Engineer: The target is a glyoxalase from Flavobacteriales, possibly just one domain of it: MDKVRPNLPESLVEGNLKEEELFQNMVLRPVIKMQHDILILRVQSHFLSKKVVFHMLDKKKRINAIESAFQNDNQFKKEIQGMILGQLTKEEFLTYLKSERSINKRIIQMVRNRMLDSILELS
The starting nanobody is: QVQLQESGGGLVQAGGSLTLSCAVSGLSDSYNIRGWFRQAPGKEREFVAAIDLRFDAIYYTDSVKGRFTISRDNAKNTVFLQMNSLKPEDTAVYYCAALRFGSSSSSPGISLIAYWGQGTQVTVSS

A model of the two together, with the target as the first chain:
Amino acid sequence: MDKVRPNLPESLVEGNLKEEELFQNMVLRPVIKMQHDILILRVQSHFLSKKVVFHMLDKKKRINAIESAFQNDNQFKKEIQGMILGQLTKEEFLTYLKSERSINKRIIQMVRNRMLDSILELS
Amino acid sequence: QVQLQESGGGLVQAGGSLTLSCAVSGLSDSYNIRGWFRQAPGKEREFVAAIDLRFDAIYYTDSVKGRFTISRDNAKNTVFLQMNSLKPEDTAVYYCAALRFGSSSSSPGISLIAYWGQGTQVTVSS
């Protein structure tokens, strides 16, 4: 006689749920927080390689330099994205692959904002 | 065999407190999120709170922020919902869930997949 185990069937969560907000807050934000120190170092190394003496800039110029790197430097952006995506679980990464463009933009936005909030550490 | 067992529901007066608990067993590590949902009579099930077991990242729906606290005990694979300053509109069946982000959806976008508990009634009298 085959046993039939009690089955709590998994199901797709539906209704008034905020899947994208949960992914951002349960996956992206904690990974970005975990990676904070090396993100600071990545940004500092980026400005050094561009011969930008960041600590000599006034505040407005520091903000502009950060915003320009996150807006205009495609190689830098891909490095930032890789530092975050490499920390995803297999299942989180499979989910990411279904929404790559949107999540890539969100990562850049979140890391940029974190670096702007931490601008004193970049000096 | 997956089991989710809620406890701690009951009747409480407005302004009171309850703690819900949910013990989880038989579940793969890919279900790395624990959550609480609730369903009031005649309404759809709605999200209340979640915690990520990997990072302890926490998220609440707006209506419970500052009043409810989600927590967990790693050793016992148990998740809790401390509910304070309860209001009559918090009356619902509360469901524990074990969640993962899924790849099984055929639609674009982010999907959640869940195992659900059987629910525990919380009733807040005015």
């Amino acid at each position: 006689m085959d046993k039939v185990r009690p089955n709590l069937p998994e199901s797709l969560v539906e209704g008034n749920l905020k899947e994208e907000e949960l992914f951002q807050n349960m996956v992206l934000r904690p990974v970005i927080k975990m990676q904070h120190d090396i993100l600071i170092l990545r940004v500092q190394s980026h400005f050094l390689s561009k011969k930008v003496v960041f600590h000599m800039l006034d505040k407005k110029k520091r903000i502009n330099a950060i915003e320009s790197a996150f807006q205009n430097d495609n190689q830098f952006k891909k490095e930032i994205q890789g530092m975050i995506l490499g920390q995803l679980t297999k299942e989180e990464f499979l989910t990411y692959l279904k929404s790559e463009r949107s999540i890539n933009k969100r990562i850049i936005q979140m890391v940029r904002n974190r670096m702007l909030d931490s601008i004193l550490e970049l000096s | 065999q997956v089991q989710l067992q809620e406890s701690g529901g009951g009747l409480v007066q407005a302004g009171g407190s309850l703690t819900l608990s949910c013990a989880v067993s038989g579940l793969s590590d890919s279900y790395n999120i624990r959550g609480w949902f609730r369903q009031a009579p005649g309404k759809e099930r709605e999200f209340v709170a979640a915690i990520d077991l990997r990072f302890d990242a926490i998220y609440y729906t707006d209506s419970v922020k500052g009043r409810f606290t989600i927590s967990r005990d790693n050793a016992k694979n148990t998740v809790f919902l401390q509910m304070n300053s309860l209001k009559p509109e918090d009356t619902a069946v509360y469901y524990c869930a074990a969640l993962r982000f899924g790849s099984s959806s055929s639609s674009p976008g982010i999907s959640l997949i869940a195992y659900w508990g059987q629910g525990t009634q919380v009733t807040v009298s005015s």
Where do they meet?

Analyst: The binder's CDR2 and CDR3 cover a helical surface that includes the target's L22, F23, M26, V27, E92 and T95. The end of CDR3 also follows the target's loop from L8 to V13. Numbering is sequential along each chain. All structures and binding outcomes here are computed, not measured.

Engineer: In the first trial, does I51W do anything to predicted binding?

Analyst: Yes, it strengthens it, and W51 enters the parent sequence. This CDR2 position only grazes the target's M26 with either side chain. Farther off, the binder's S111 gains a backbone hydrogen bond to the target's T95, so any benefit may be indirect.

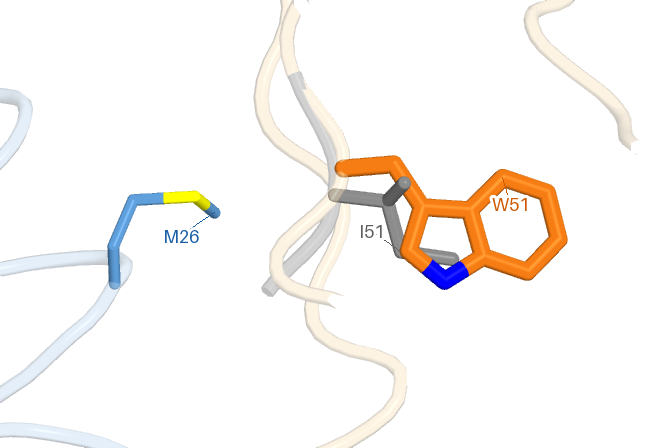
I51W beside the target's M26, with the old side chain gray, the new one orange and target residues blue. Throughout, dashed lines are the polar contacts of just the one model drawn; the text counts only contacts that most of the models share.

Engineer: Is S111G bad news for predicted binding?

Analyst: Yes, it suffers badly. In this parent, CDR3's S111 hydrogen-bonds to the target's K98 and, through its backbone, to T95. The variant has no reliable docked structure. Glycine removes the hydroxyl and adds flexibility, which may unsettle the loop's present arrangement.

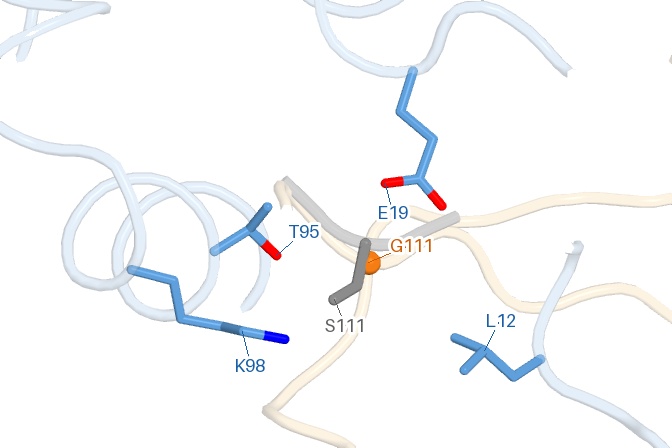
S111G near the target's L12, E19, T95 and K98.

Engineer: How would you categorise F101M's predicted effect on affinity?

Analyst: Strongly affinity-reducing. F101, in CDR3, rests against the target's L22, F23, V27 and T95, a largely hydrophobic patch. With methionine, the model cannot place the binder confidently. A flexible chain probably fills that space less well than a flat ring.

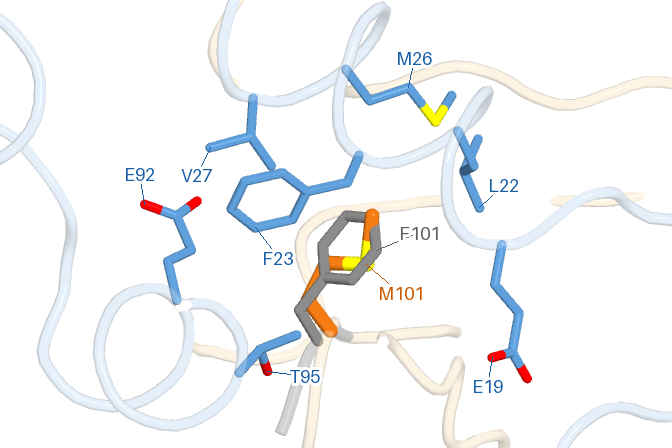
F101M among the target's L22, F23, V27 and T95.

Engineer: Tag the I113L variant: better, worse or tie?

Analyst: Worse, by prediction. CDR3's I113 lies against the target's E10, and with leucine the docking becomes uncertain. The two side chains differ only in branching, so local shape may matter, but that one contact explains little.

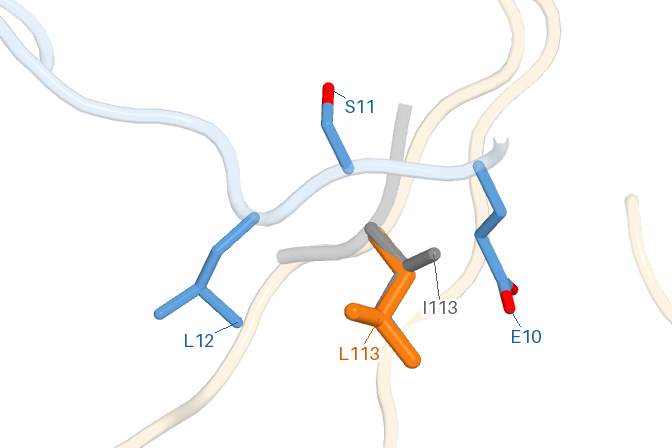
I113L beside the target's E10, S11 and L12.

Engineer: Is S111T+I113K+A114V predicted to be a stronger binder?

Analyst: No, a much weaker one, with no dependable pose. Besides the contacts of S111 and I113, this CDR3 stretch pairs A114's backbone with that of the target's S11. Branched threonine and valine might strain it, and lysine's proximity to the target's acidic E10 evidently brings no rescue. No single mutation can be blamed.

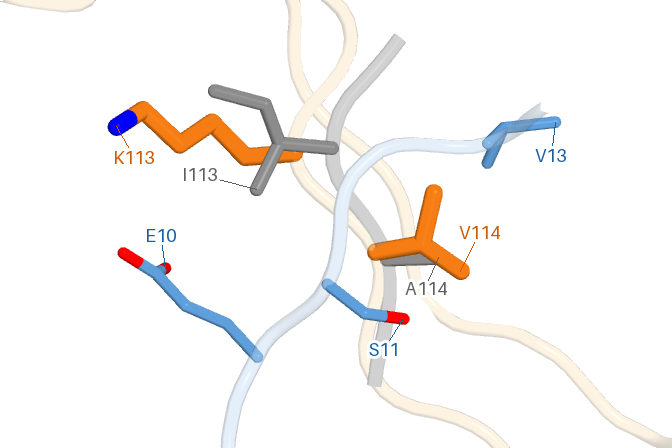
A114V and I113K laid onto the parent's pose, near the target's E10, S11 and V13.

Engineer: Does I110W change predicted binding at all?

Analyst: Yes, it weakens it sharply. CDR3's I110 nestles among the target's E19, E20, F23, T95, S99 and I103. Tryptophan yields no convincing complex, plausibly because its double ring is too large for such an enclosed spot.

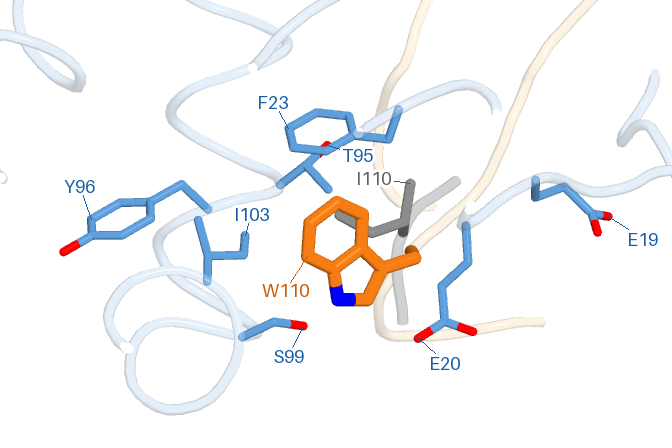
I110W among the target's E19, E20, F23, T95, S99 and I103.

Engineer: Does G102Q spell trouble for binding?

Analyst: Yes, predicted binding suffers. CDR3's G102 makes a backbone hydrogen bond to the target's T95, whereas the glutamine variant has no settled placement. The loop may need glycine's small size or backbone freedom to approach the helix.

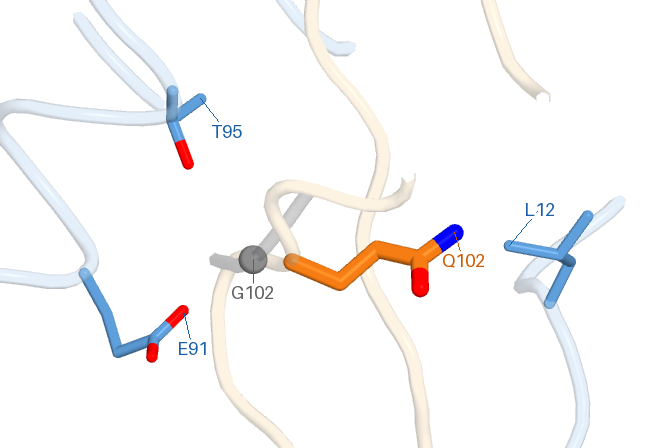
G102Q near the target's L12, E91 and T95.

Engineer: Is I113Y affinity-enhancing, affinity-reducing or neutral?

Analyst: Affinity-reducing in the model, by a wide margin. Isoleucine's contact with the target's E10 gives way to an unresolved pose. Tyrosine fares worse than leucine did, suggesting there is little room for bulk beside this target loop.

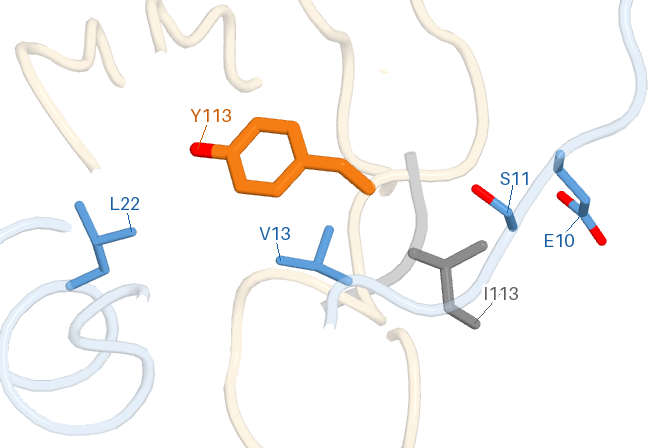
I113Y laid onto the parent's pose, near the target's E10, S11, V13 and L22.

Engineer: Better, worse or tie for D52E+R54T+F101W?

Analyst: Predicted worse, and the docking is unreliable. In CDR2, D52 touches the target's M26, while R54 forms a salt bridge with its E92. Threonine cannot keep that charge pairing, glutamate lengthens an acid, and tryptophan enlarges the ring in the hydrophobic patch. Any of these could contribute.

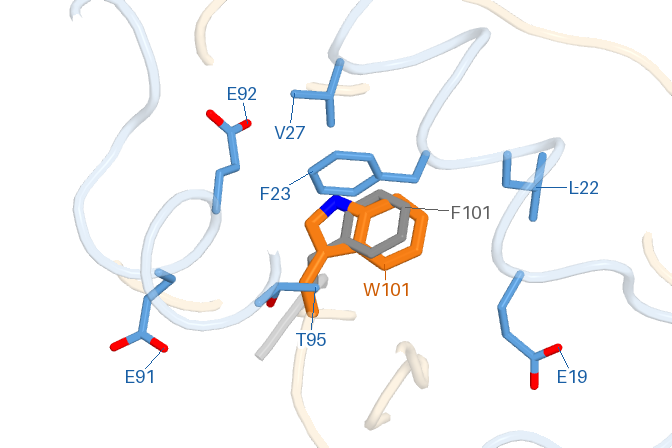
F101W among the target's L22, F23, V27 and T95.

Engineer: Does S107Q+I110N+A114S make a stronger binder?

Analyst: No, it is predicted to be far weaker, without a trustworthy pose. In the parent's CDR3, the backbones of S107 and A114 bond to the target's K98 and S11, respectively. Polar asparagine looks ill-suited to I110's seat against the target's F23 and I103, though this trial cannot separate the mutations.

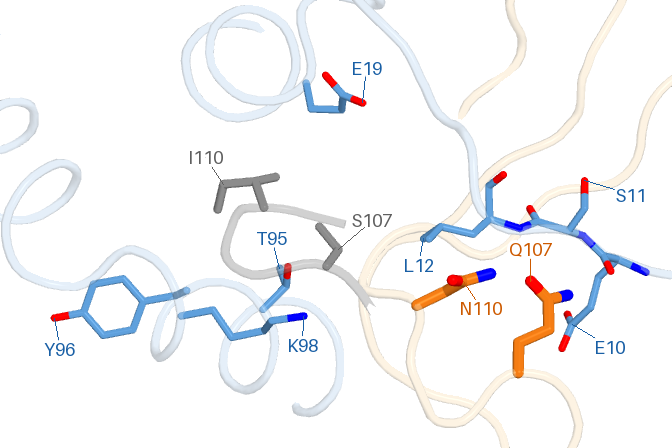
I110N and S107Q laid onto the parent's pose, near the target's E19, T95 and K98.

Engineer: Does F101Y do anything to binding?

Analyst: Yes, predicted binding drops steeply, and no clear pose emerges. Tyrosine adds only a hydroxyl, but that group may find neither room nor a partner among the target's L22, F23 and V27. Together with the methionine result, this suggests the patch prefers phenylalanine's shape and nonpolar tip.

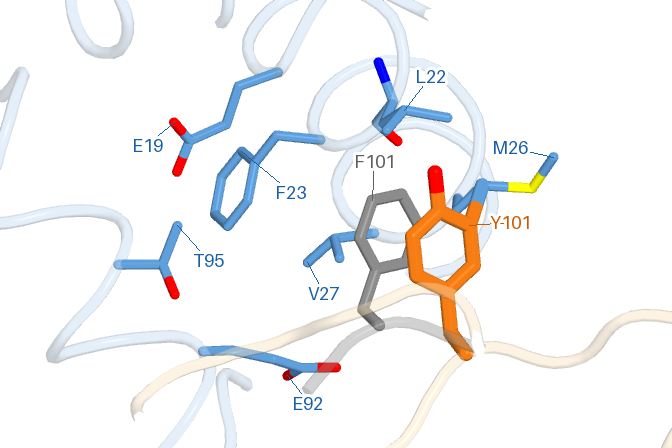
F101Y among the target's L22, F23, V27 and T95.

Engineer: Is D52Y+I58T+P108S bad news for binding?

Analyst: No, good news: predicted binding rises, and all three join the parent sequence. Where D52 touched only the target's M26, Y52 covers M26 and V27 and hydrogen-bonds to E92. I58 in CDR2 and P108 in CDR3 merely brushed the target, and their replacements make no lasting contact.

The binder's R54 gains a hydrogen bond to the target's Q87 backbone, and framework F37 and F47 gain packing. Meanwhile, binder R100 loses its salt bridge to target E91, and G102 and S111 lose their bonds to target T95. Tyrosine is the likeliest contributor, but this trial does not isolate it.

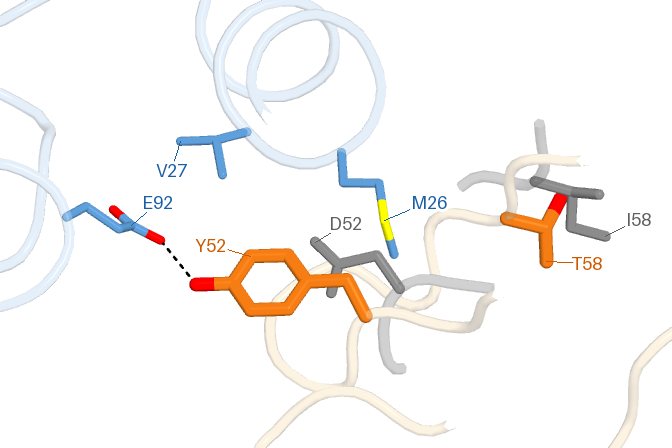
D52Y and I58T near the target's M26, V27 and E92.

Engineer: Which category does R34P+W51I+S111G fall into?

Analyst: Affinity-enhancing, as predicted, so it becomes the parent sequence. CDR1 position 34 has no persistent target contact either way, and the restored I51 still just skims the target's M26. G111 makes a backbone hydrogen bond to the target's E19. So does the binder's I110, which gives up packing on E20 and S99, while Y52 and F101 gain packing on the target's E92.

S111G alone was costly earlier, but in the parent for this trial the serine was only brushing the target's L12 and E19. With its hydrogen bonds already gone, there was probably less to lose. The credit belongs to the combination.

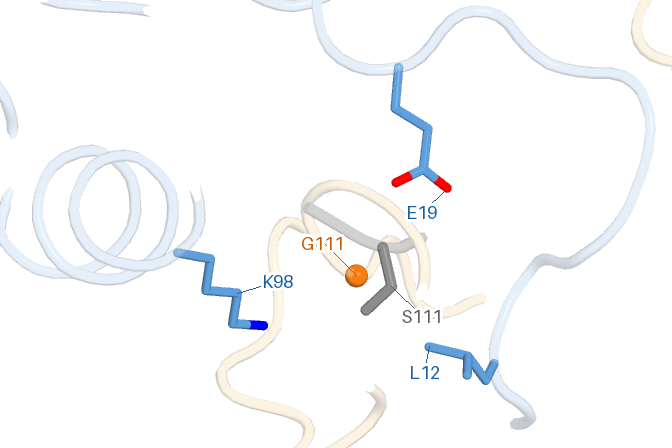
S111G near the target's L12, E19 and K98.

Engineer: How would you tag F55K: better, worse or tie?

Analyst: Much worse in the prediction. CDR2's F55 lies over the target's P30 and V31, and the lysine variant cannot be docked with confidence. Those nonpolar residues presumably suit a ring and offer nothing to a charge.

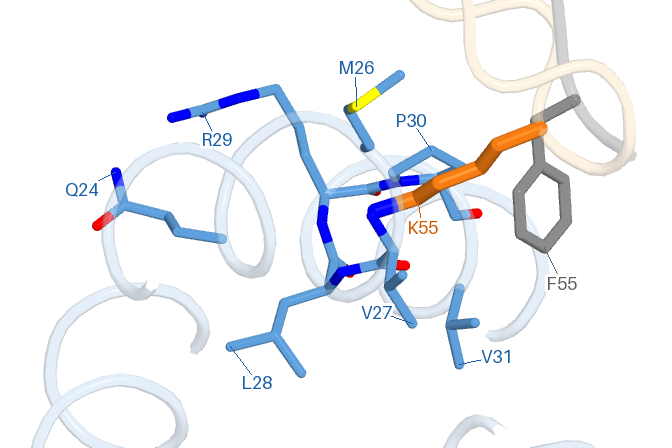
F55K laid onto the parent's pose, near the target's V27, P30 and V31.

Engineer: Is the I113N variant a stronger binder?

Analyst: Yes, predicted stronger, and it is the new parent sequence. Isoleucine leaned on the target's E10, whereas asparagine packs against P9 and hydrogen-bonds to the S11 backbone. A compact amide can engage exposed backbone, which may explain why it helps where leucine and tyrosine did not, although those had an earlier parent.

The binder's Y31 and R100 both release the target's E10. Y31 now meets P9, F37 moves from V13 to L12, and the binder's S30 gains a hydrogen bond to the target's E91.

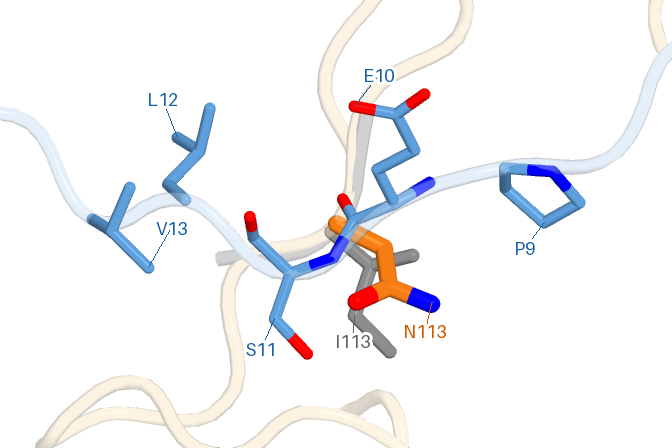
I113N beside the target's P9, E10, S11, L12 and V13.

Engineer: Does I51L+Y52F+S106Y affect binding at all?

Analyst: Yes, it greatly weakens predicted binding. F52 keeps the packing on the target's M26 and V27 but loses both the contact and the hydrogen bond with E92. Position 51 still only grazes M26, and CDR3 position 106 goes from fleeting contact to nothing steady. Binder S30, R45 and A57 also lose their links to target E91, E14 and M26, respectively. The missing hydroxyl is a reasonable suspect, but it is not tested alone.

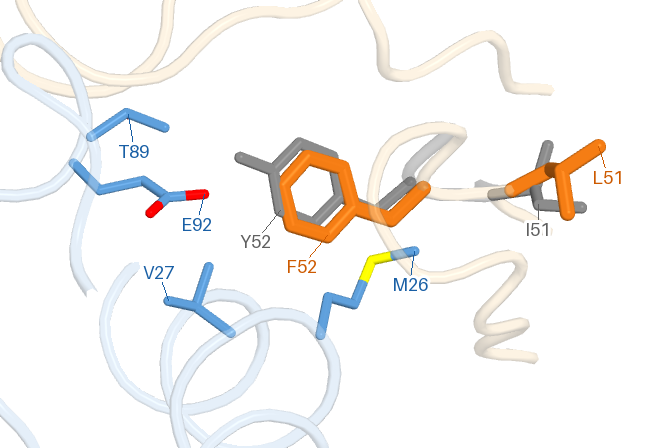
Y52F and I51L near the target's M26, V27, T89 and E92.

Engineer: Is Y52D bad news for binding?

Analyst: Yes, predicted binding suffers heavily, and the pose is no longer credible. Aspartate cannot span the target's M26 and V27 as the ring does, and it puts a negative charge near E92. This lone reversal shows that the current parent depends on tyrosine here in the model.

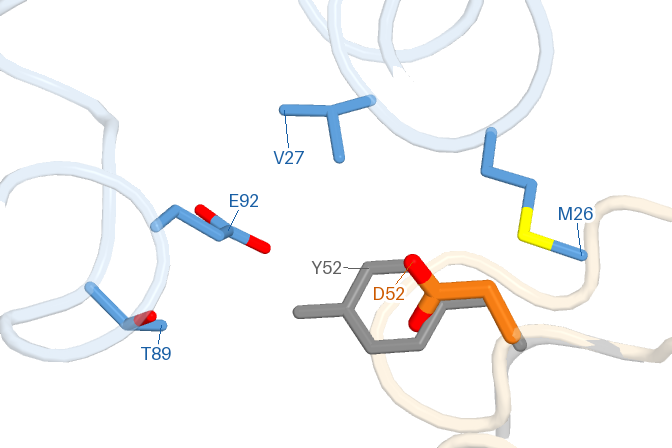
Y52D laid onto the parent's pose, near the target's M26, V27, T89 and E92.

Engineer: Which design comes out best overall?

Analyst: The one from the I113N trial, which carries R34P+D52Y+I58T+P108S+S111G+I113N relative to the start. It has a confidently modelled interface and is predicted to bind far better than the starting nanobody.
Its sequence is: QVQLQESGGGLVQAGGSLTLSCAVSGLSDSYNIPGWFRQAPGKEREFVAAIYLRFDATYYTDSVKGRFTISRDNAKNTVFLQMNSLKPEDTAVYYCAALRFGSSSSSSGIGLNAYWGQGTQVTVSS

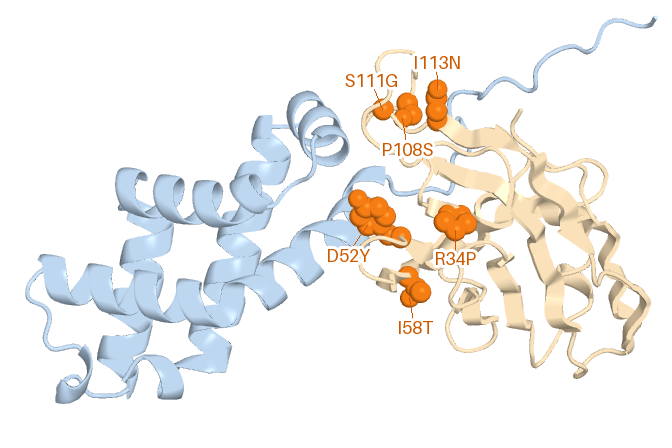
The whole final complex, with the target pale blue, the binder pale orange and side chains that differ from the start as orange spheres.

Engineer: So what does this target want from a binder?

Analyst: The predictions favor aromatic rings over its helical hydrophobic surface: binder F101 against target L22, F23 and V27, and binder F55 on target P30 and V31. At binder position 52 they favor tyrosine, whose ring covers the target's M26 and V27 while its hydroxyl can reach E92. The binder's R54 also pairs with that glutamate, though it is never changed alone.

In CDR3, they favor glycine at 102 and isoleucine at 110, both next to the target's T95. At 113 they favor a small polar asparagine, which bonds to the target loop while its neighbors L112 and A114 pair with that loop backbone to backbone. The best choice at 111 appears to depend on the surrounding sequence.

They disfavor extra bulk at binder positions 102, 110 and 113, lysine at 55, aspartate at 52, and even modest changes to F101.